# Substitutions in a minibinder against a DUF6922 domain-containing protein

The target was a DUF6922 domain-containing protein from the Patescibacteria group.

Target sequence: MIKQSKAKLDKTLFWDIDINDLDFKKNTRFIVSRVLQWGDMEDYQQIKKYYGLSKIKNIAPKVKYLDRKSLNFWSQVFNIPKNKFLCFKTHLNKKQSAFLAR

Starting binder sequence: QRLSKEELEKIIEDLARVLIAAIQALREFSGSGSGEARDEIEDQLFRIAWRINEAAYEIIERLQ

A model of the two together, with the target as the first chain:
Amino acid sequence: MIKQSKAKLDKTLFWDIDINDLDFKKNTRFIVSRVLQWGDMEDYQQIKKYYGLSKIKNIAPKVKYLDRKSLNFWSQVFNIPKNKFLCFKTHLNKKQSAFLAR
Amino acid sequence: QRLSKEELEKIIEDLARVLIAAIQALREFSGSGSGEARDEIEDQLFRIAWRINEAAYEIIERLQ
């Protein structure tokens, strides 16, 4: 039995909606997008348990916004090149540290 | 006490190498079986990688 609970995800991830209207099955891409950019490690572990790694890996490159930190981390965790992410272009024209270049 | 730009860049490079190693361990461990103990170890490897990435980016932000 899969359980839906706002207590399992940080409520601040969903600042712009009524959390009671959030449905984990119907709003999968929205929830994954928010957790990958704004969530803590516990939030990720909750959605990994609920959705499975394969579904999250399929959604991750389609997320419209990831900052440099999130893009670098999820690219490595999912083993997906940064340039396969939709949001990659937003980072092309800025000076990069050696950490980011790797 | 303040660290120089060069010292901070060295720390970032070291963190990058440790992060790469942690991610490799995570990926290799994830492909090697199943069980509760395995899931807990995988979870701990993920937490290590997460904290390394956070630390590196805090330093990167200070250099910008």

All structures and effects on binding described here were computed, and none was measured.

## Helix 1 and the adjoining loop

In the first trial, Leu19Val in helix 1 of the binder was predicted to be beneficial relative to the starting design. Valine lay against target Phe99, as leucine had. Elsewhere, binder Ile23 gained contact with target Phe73, while binder Asp43 formed a salt bridge with target Lys48 and hydrogen-bonded to target Gln45 through its backbone instead of its side chain. Binder Arg27 lost its hydrogen bond to target Asn79. The shorter hydrophobic side chain may have let the helices settle more favorably. This variant became the reference, the running best on which further substitutions were made and against which they were judged.

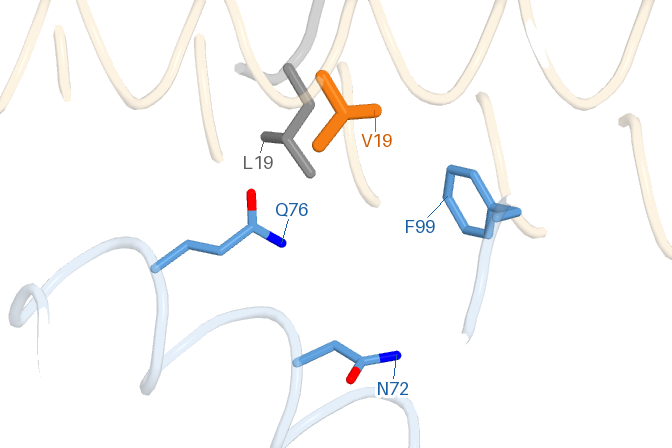
Leu19Val with target Asn72, Gln76 and Phe99, showing the old side chain in gray, the new one in orange and target residues in blue. Here and below, any dashes link polar atoms that lie close in one sampled model; a bond that most other predictions lack is treated as absent in the text.

Ser30Val, in the loop between the binder's helices, ranked far lower than the reference. Neither residue made a lasting contact with the target, yet the binder moved, and its Ile12, Ala16 and Val19 all separated from target Phe99. Direct contacts at position 30 did not explain this, although a β-branched valine may have restricted the shape of the loop. Serine was kept.

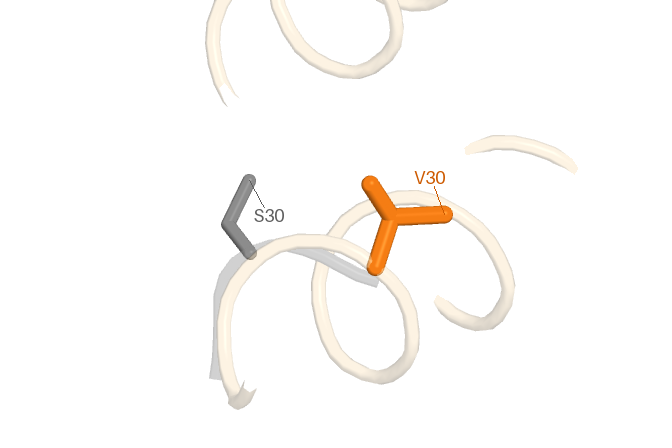
Ser30Val, with the earlier binder superimposed on the new pose and no target residue near enough to be drawn.

With Ile23Gly in helix 1, the design was predicted to bind much more weakly. Isoleucine had rested against target Phe73, Gln76 and Val77, and glycine kept none of these contacts. The binder changed position, and its Ile12 and Val19 left target Phe99. Removing the side chain probably left this largely hydrophobic patch uncovered, and the flexibility of glycine may also have destabilized the helix.

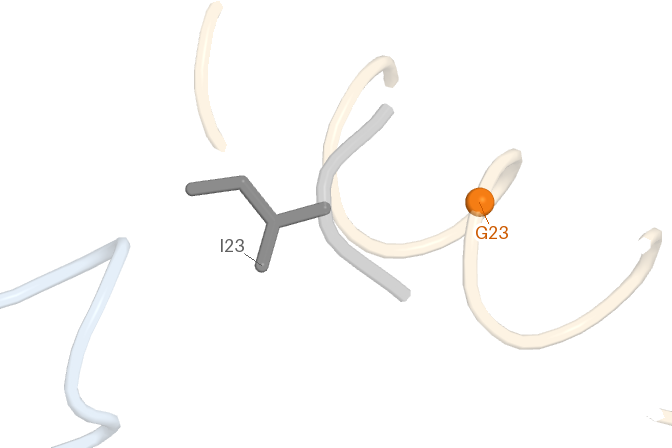
Ile23Gly, with the earlier binder overlaid on the new pose and no target residue within drawing distance.

## The Gln45–Lys48 edge and the Phe99 segment of the target

Asp43Arg, in binder helix 2, was predicted to be strongly deleterious. Aspartate had formed a salt bridge with target Lys48 and a backbone hydrogen bond to target Gln45, whereas arginine only grazed Gln45. The binder adopted a different placement, gaining a salt bridge from its Glu13 to target Lys82 but pulling its Ile12, Ala16 and Val19 away from target Phe99. Reversing the charge beside Lys48 plausibly turned an attraction into a repulsion, and the substitution was not retained.

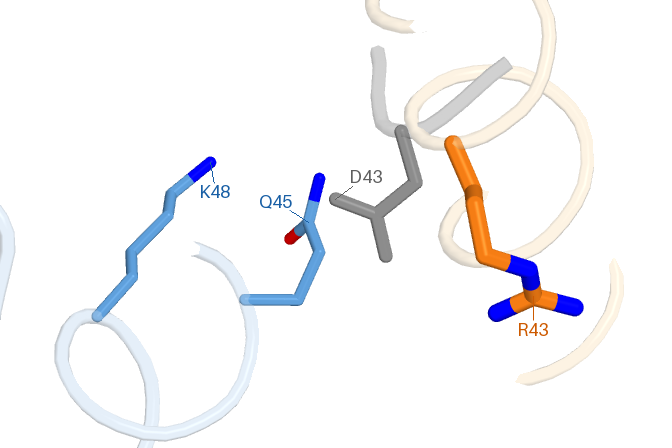
Asp43Arg beside target Gln45 and Lys48.

The Ile12Arg variant, altered in helix 1, was expected to be a stronger binder than the reference. Isoleucine had lain against target Phe99, while arginine made only glancing contact with Phe99 and Leu100. Farther along the helix, binder Arg27 gained a hydrogen bond to the side chain of target Gln76. Binder Ala56 and Tyr57 lost contact with Phe99, as did binder Ile20 with target Arg102. These changes offered no clear explanation, though a flexible, charged side chain may suit a partly exposed site at the rim of the interface. Leu19Val/Ile12Arg became the reference.

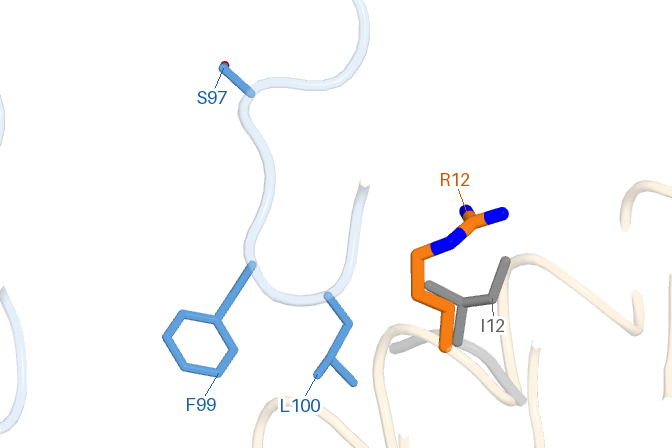
Ile12Arg with target Ser97, Phe99 and Leu100.

## The target's Gln76 region and aromatic patch

Arg27Thr, near the end of binder helix 1, ranked far lower. Arginine had hydrogen-bonded to both the backbone and the side chain of target Gln76 while lying along target Val77 and Asn79. Threonine engaged none of them. The binder was displaced, and its Asp43 and Arg47 each lost an interaction with target Gln45. Threonine probably lacked the reach and positive charge that suit arginine to the end of a target helix, where backbone carbonyls are exposed.

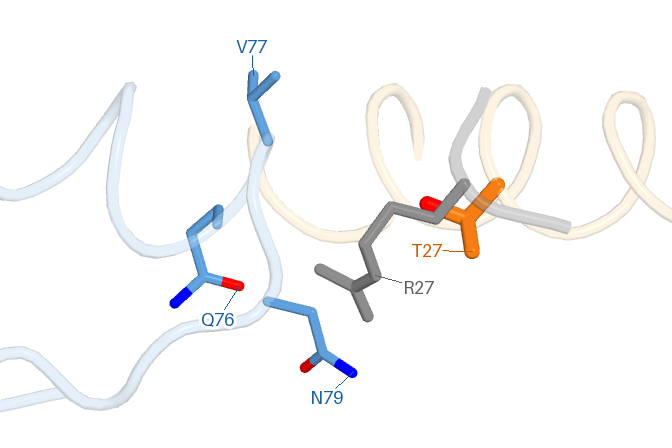
Arg27Thr with target Gln76, Val77 and Asn79.

Phe46Ile in helix 2 was expected to give a much weaker binder. In the reference, the phenyl ring sat among target Met41, Tyr44, Gln45, Phe73 and Trp74. The isoleucine variant could not be placed reliably on the target, so its contacts could not be described. Hydrophobicity alone appeared insufficient here, perhaps because a shorter, branched side chain cannot fill an aromatic-lined site as a broad, flat ring does.

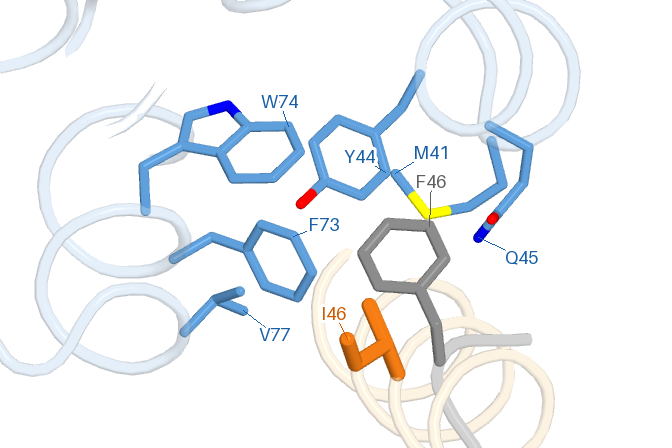
Phe46Ile among target Met41, Tyr44, Gln45, Phe73, Trp74 and Val77.

## The charged margins at target Arg102 and Lys48

Glu61Phe, near the end of binder helix 2, was predicted to be neutral. Glutamate had no persistent partner on the target, and phenylalanine merely brushed target Arg102. Binder Arg12 gained a hydrogen bond to the backbone of target Phe99, and binder Val19 reached target Leu100, without a net advantage. Position 61 was probably too peripheral for a ring to bury much surface. The reference was unchanged.

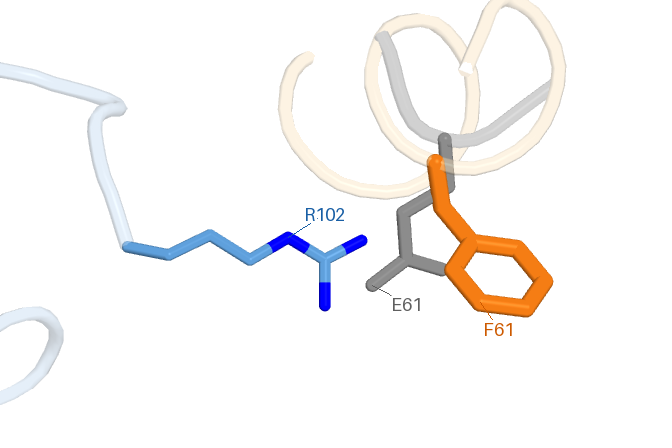
Glu61Phe near target Arg102.

The helix 2 variant Asp43Leu was predicted to bind more weakly. Leucine gave up the interactions with target Gln45 and Lys48 and lay against target Met41 and Glu42 instead. In the altered binding position, binder Asp39 bonded to target Gln45 and Lys49, but binder Arg27 lost its hydrogen bonds to target Gln76. The penalty was smaller than for Asp43Arg. The order of aspartate, then leucine, then arginine was consistent with a preference for negative charge near Lys48.

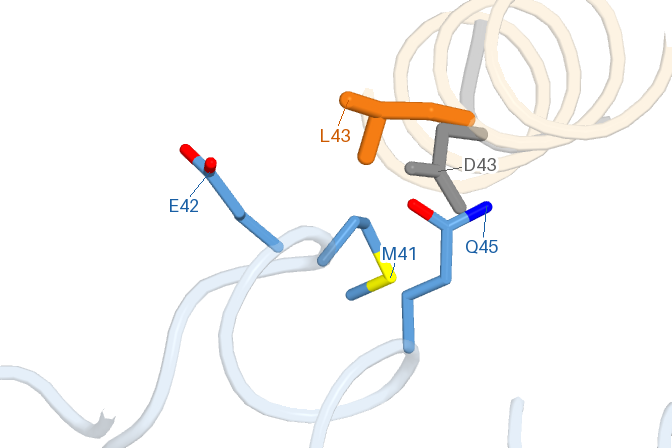
Asp43Leu with target Met41, Glu42 and Gln45, the earlier binder being superimposed on the new pose.

Glu61Asp in helix 2 ranked about level with the reference and was not carried forward. Unlike glutamate, aspartate formed a salt bridge with target Arg102, and binder Tyr57 also came into contact with that arginine. An ion pair exposed to water often contributes little, which may be why this one made no difference. Together with Glu61Phe, the result suggested that position 61 was tolerant and contributed little to the interface.

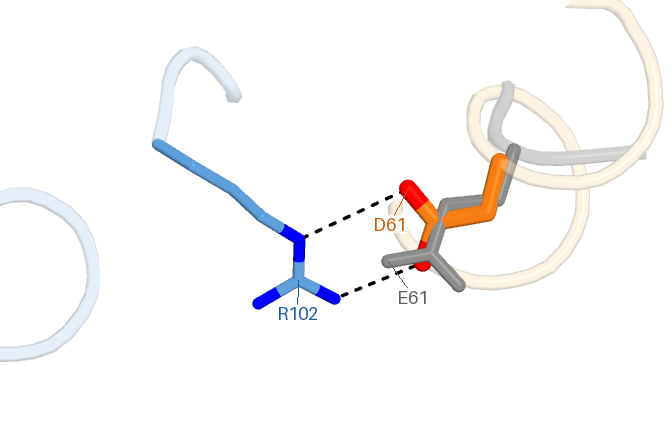
Glu61Asp near target Arg102.

## The target surface between Lys48 and Val77

Leu26Tyr in helix 1 was predicted to be neutral. Leucine had only skimmed target Val77, whereas tyrosine reached target Lys48 and hydrogen-bonded to it. Binder Phe46 gained contact with Val77, but binder Asp43 lost its salt bridge to Lys48, and binder Arg27 lost its bond to the side chain of target Gln76. The gains and losses appeared to cancel, with Lys48 in effect exchanging one partner for another. Leucine stayed in the reference.

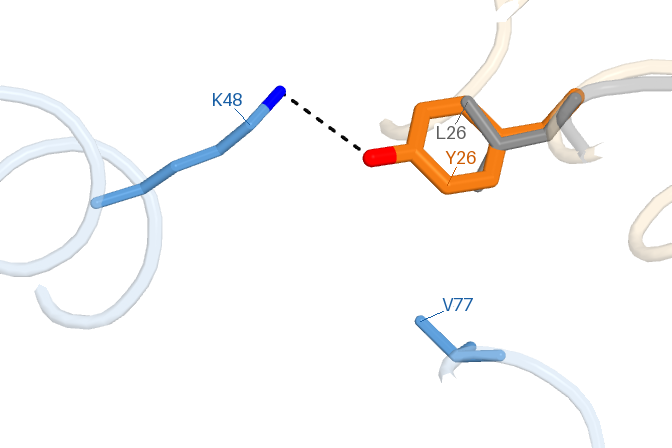
Leu26Tyr with target Lys48 and Val77.

The design carrying Arg27Tyr in helix 1 was predicted to bind far more weakly. Tyrosine kept the contacts with target Val77 and Asn79 and hydrogen-bonded to the target backbone from Gln76 through Asn79. The bond to the Gln76 side chain disappeared, as did the salt bridge between binder Glu42 and target Lys48. These contacts did not readily account for so large a penalty. As with threonine, the missing positive charge may have mattered, and a richer set of modelled hydrogen bonds did not compensate.

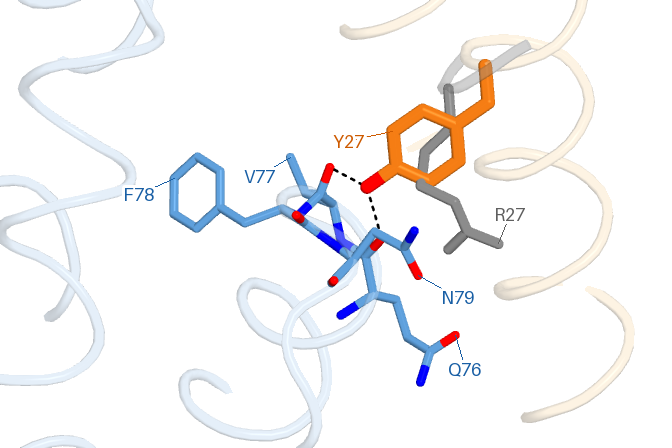
Arg27Tyr with target Gln76, Val77, Phe78 and Asn79.

Glu42Asp, in binder helix 2, ranked lower than the reference. Both acids formed a salt bridge with target Lys48, and the only contact lost was the bond from binder Arg27 to the side chain of target Gln76. That bond had also been lost in the neutral Leu26Tyr trial, so it was unlikely to be the whole explanation. The shorter aspartate may have reached Lys48 with less favorable geometry.

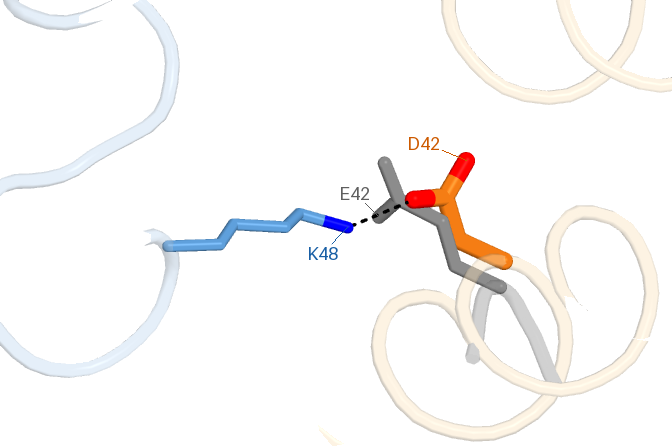
Binder Glu42Asp beside target Lys48.

Leu26Ile in helix 1 was predicted to be strongly deleterious. The marginal contact of leucine with target Val77 vanished, and the neighboring binder Arg27 lost both its contact with Val77 and its bond to the side chain of target Gln76. Binder Glu42 also parted from target Lys48, although binder Phe46 and Trp50 gained contacts with target Val77 and Gly39, respectively. Since the larger tyrosine had been tolerated, branching close to the backbone was a likelier cause than size, perhaps by disturbing the neighboring residues.

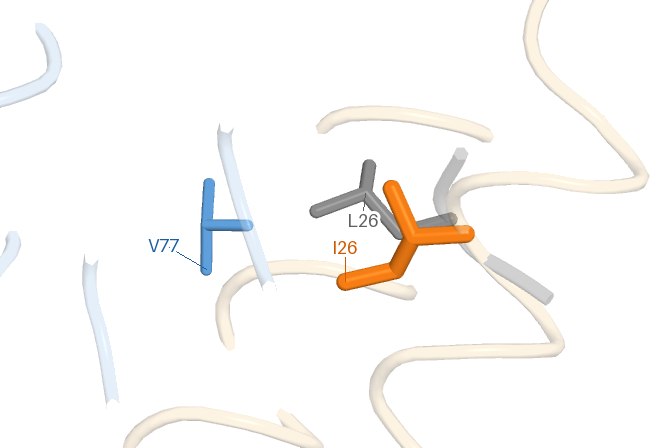
Leu26Ile near target Val77.

## The target face spanning Phe73, Gln76 and Leu100

Trp50Phe, in the middle of helix 2, was expected to yield a weaker binder. Tryptophan had covered target Asp40, Met41, Phe73 and Trp74. Phenylalanine stayed against Asp40, Met41 and Phe73 but fell short of Trp74, and binder Arg27 lost its bond to the side chain of target Gln76. The larger indole ring was apparently better able to span this patch.

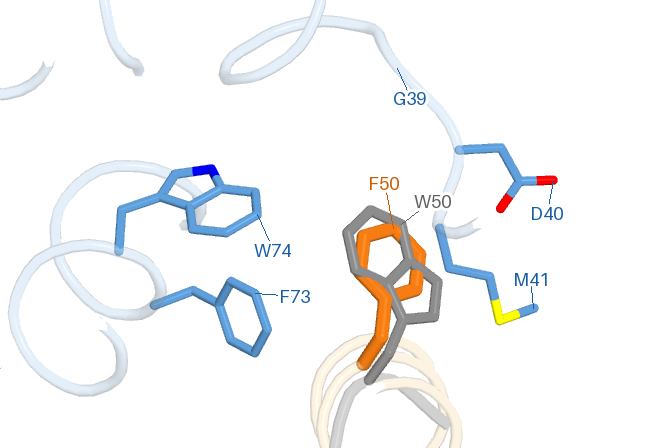
Trp50Phe with target Gly39, Asp40, Met41, Phe73 and Trp74.

Farther along helix 2, Tyr57Arg ranked far lower than the reference. Tyrosine had rested against target Lys69 and Leu100. No dependable arrangement of the complex emerged with arginine, leaving any explanation tentative. An aromatic ring can lie along the aliphatic parts of lysine and leucine, whereas arginine would have brought a positive charge close to that of Lys69.

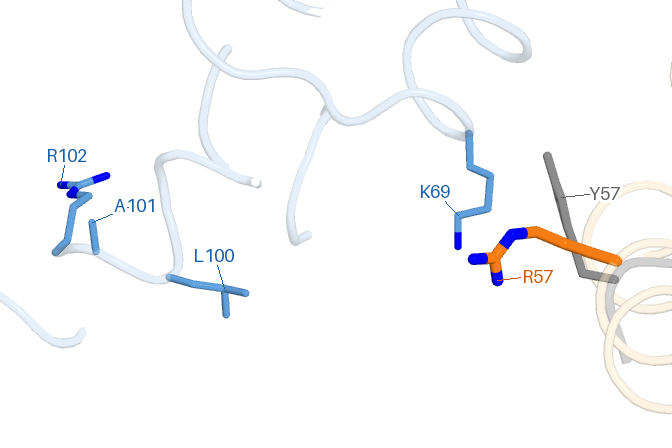
Tyr57Arg with target Lys69, Leu100, Ala101 and Arg102.

The helix 1 substitution Arg27Asp was predicted to be highly deleterious. Aspartate retained none of arginine's interactions with target Gln76, Val77 and Asn79. The binder moved, and its Asp43 and Arg47 lost interactions with target Gln45, much as they had with threonine. Small polar, aromatic and acidic replacements had thus each ranked far lower, suggesting that the site favored arginine's combination of length, hydrogen-bond donors and positive charge.

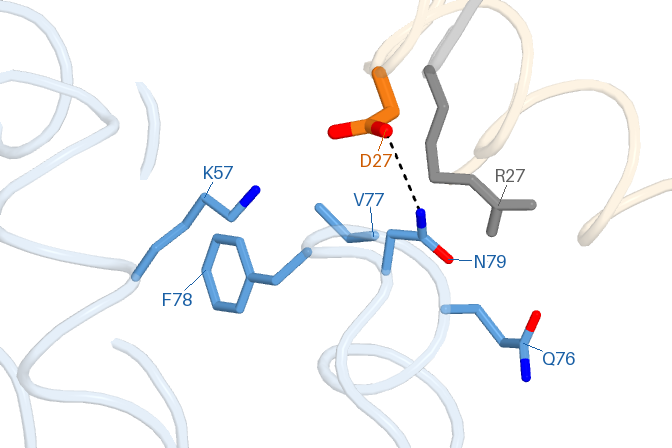
Arg27Asp with target Lys57, Gln76, Val77, Phe78 and Asn79.

With Val19Thr in helix 1, the design was predicted to bind more weakly. Threonine did not maintain valine's contact with target Phe99, and binder Arg27 lost its bond to the side chain of target Gln76. Because valine and threonine are nearly the same shape, the likely cause was a hydroxyl replacing a methyl group beside the aromatic ring. Taken with Leu19Val, this pointed to a preference for a side chain that was both compact and nonpolar.

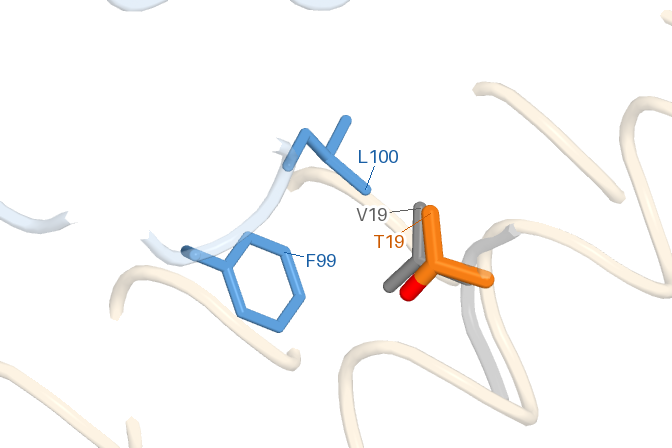
Val19Thr with target Phe99 and Leu100.

Asn53Phe in helix 2 was expected to produce a far weaker binder. Asparagine had contacted target Phe73, and phenylalanine extended this to target Lys69, Phe99 and Leu100, while binder Arg27 lost contact with target Val77. The contacts alone did not explain the outcome. The bulky ring may have crowded the space between the target's Phe73 helix and its Phe99 segment, touching more of the target while fitting it less well.

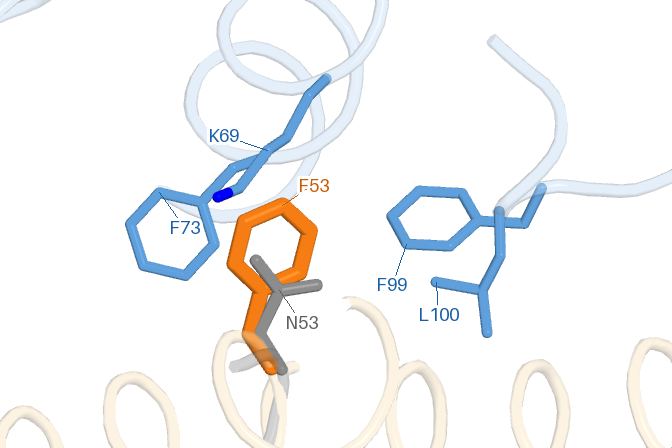
Asn53Phe among target Lys69, Phe73, Phe99 and Leu100.

## The interface as a whole

The best design overall was Leu19Val/Ile12Arg. It ranked far higher than the starting design, and its interface was predicted with confidence.

Final binder sequence: QRLSKEELEKIREDLARVVIAAIQALREFSGSGSGEARDEIEDQLFRIAWRINEAAYEIIERLQ

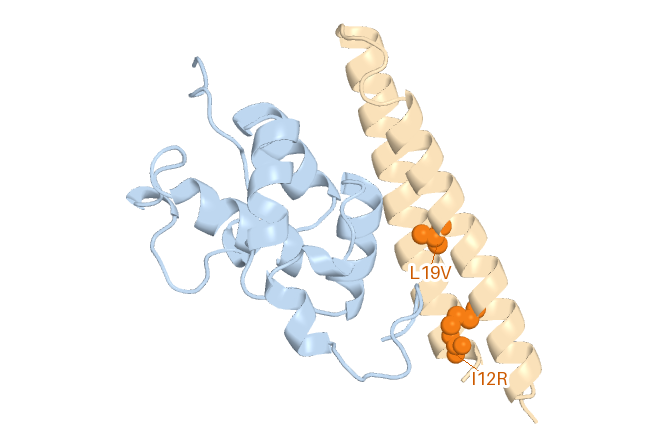
The final complex, with the target in pale blue, the binder in pale orange and the side chains introduced by Leu19Val/Ile12Arg as orange spheres.

The predictions favored a binder with a row of aromatic side chains on helix 2. Binder Phe46 and Trp50 covered the target patch around Met41, Phe73 and Trp74, and binder Tyr57 lay against target Lys69 and Leu100. Between them, the small, polar Asn53 was preferred to another ring. On helix 1, the favored residues were a hydrophobic Ile23 against target Phe73 and Val77, a compact, nonpolar Val19 against target Phe99, and a long, positively charged Arg27 bonding to target Gln76. Target Lys48 was best served by acidic binder residues, glutamate at position 42 and aspartate at position 43. At the binder's periphery, arginine was preferred to isoleucine at position 12, and position 61 accepted either an acid or an aromatic ring.

The predictions argued against shrinking the binder's side chains at positions 23, 46 and 50, replacing Arg27, shortening Glu42 or removing the acid at position 43. They also disfavored arginine at positions 43 and 57, a polar group at position 19, a bulky ring at position 53, and β-branched residues at positions 26 and 30, even though those last positions made little or no contact with the target.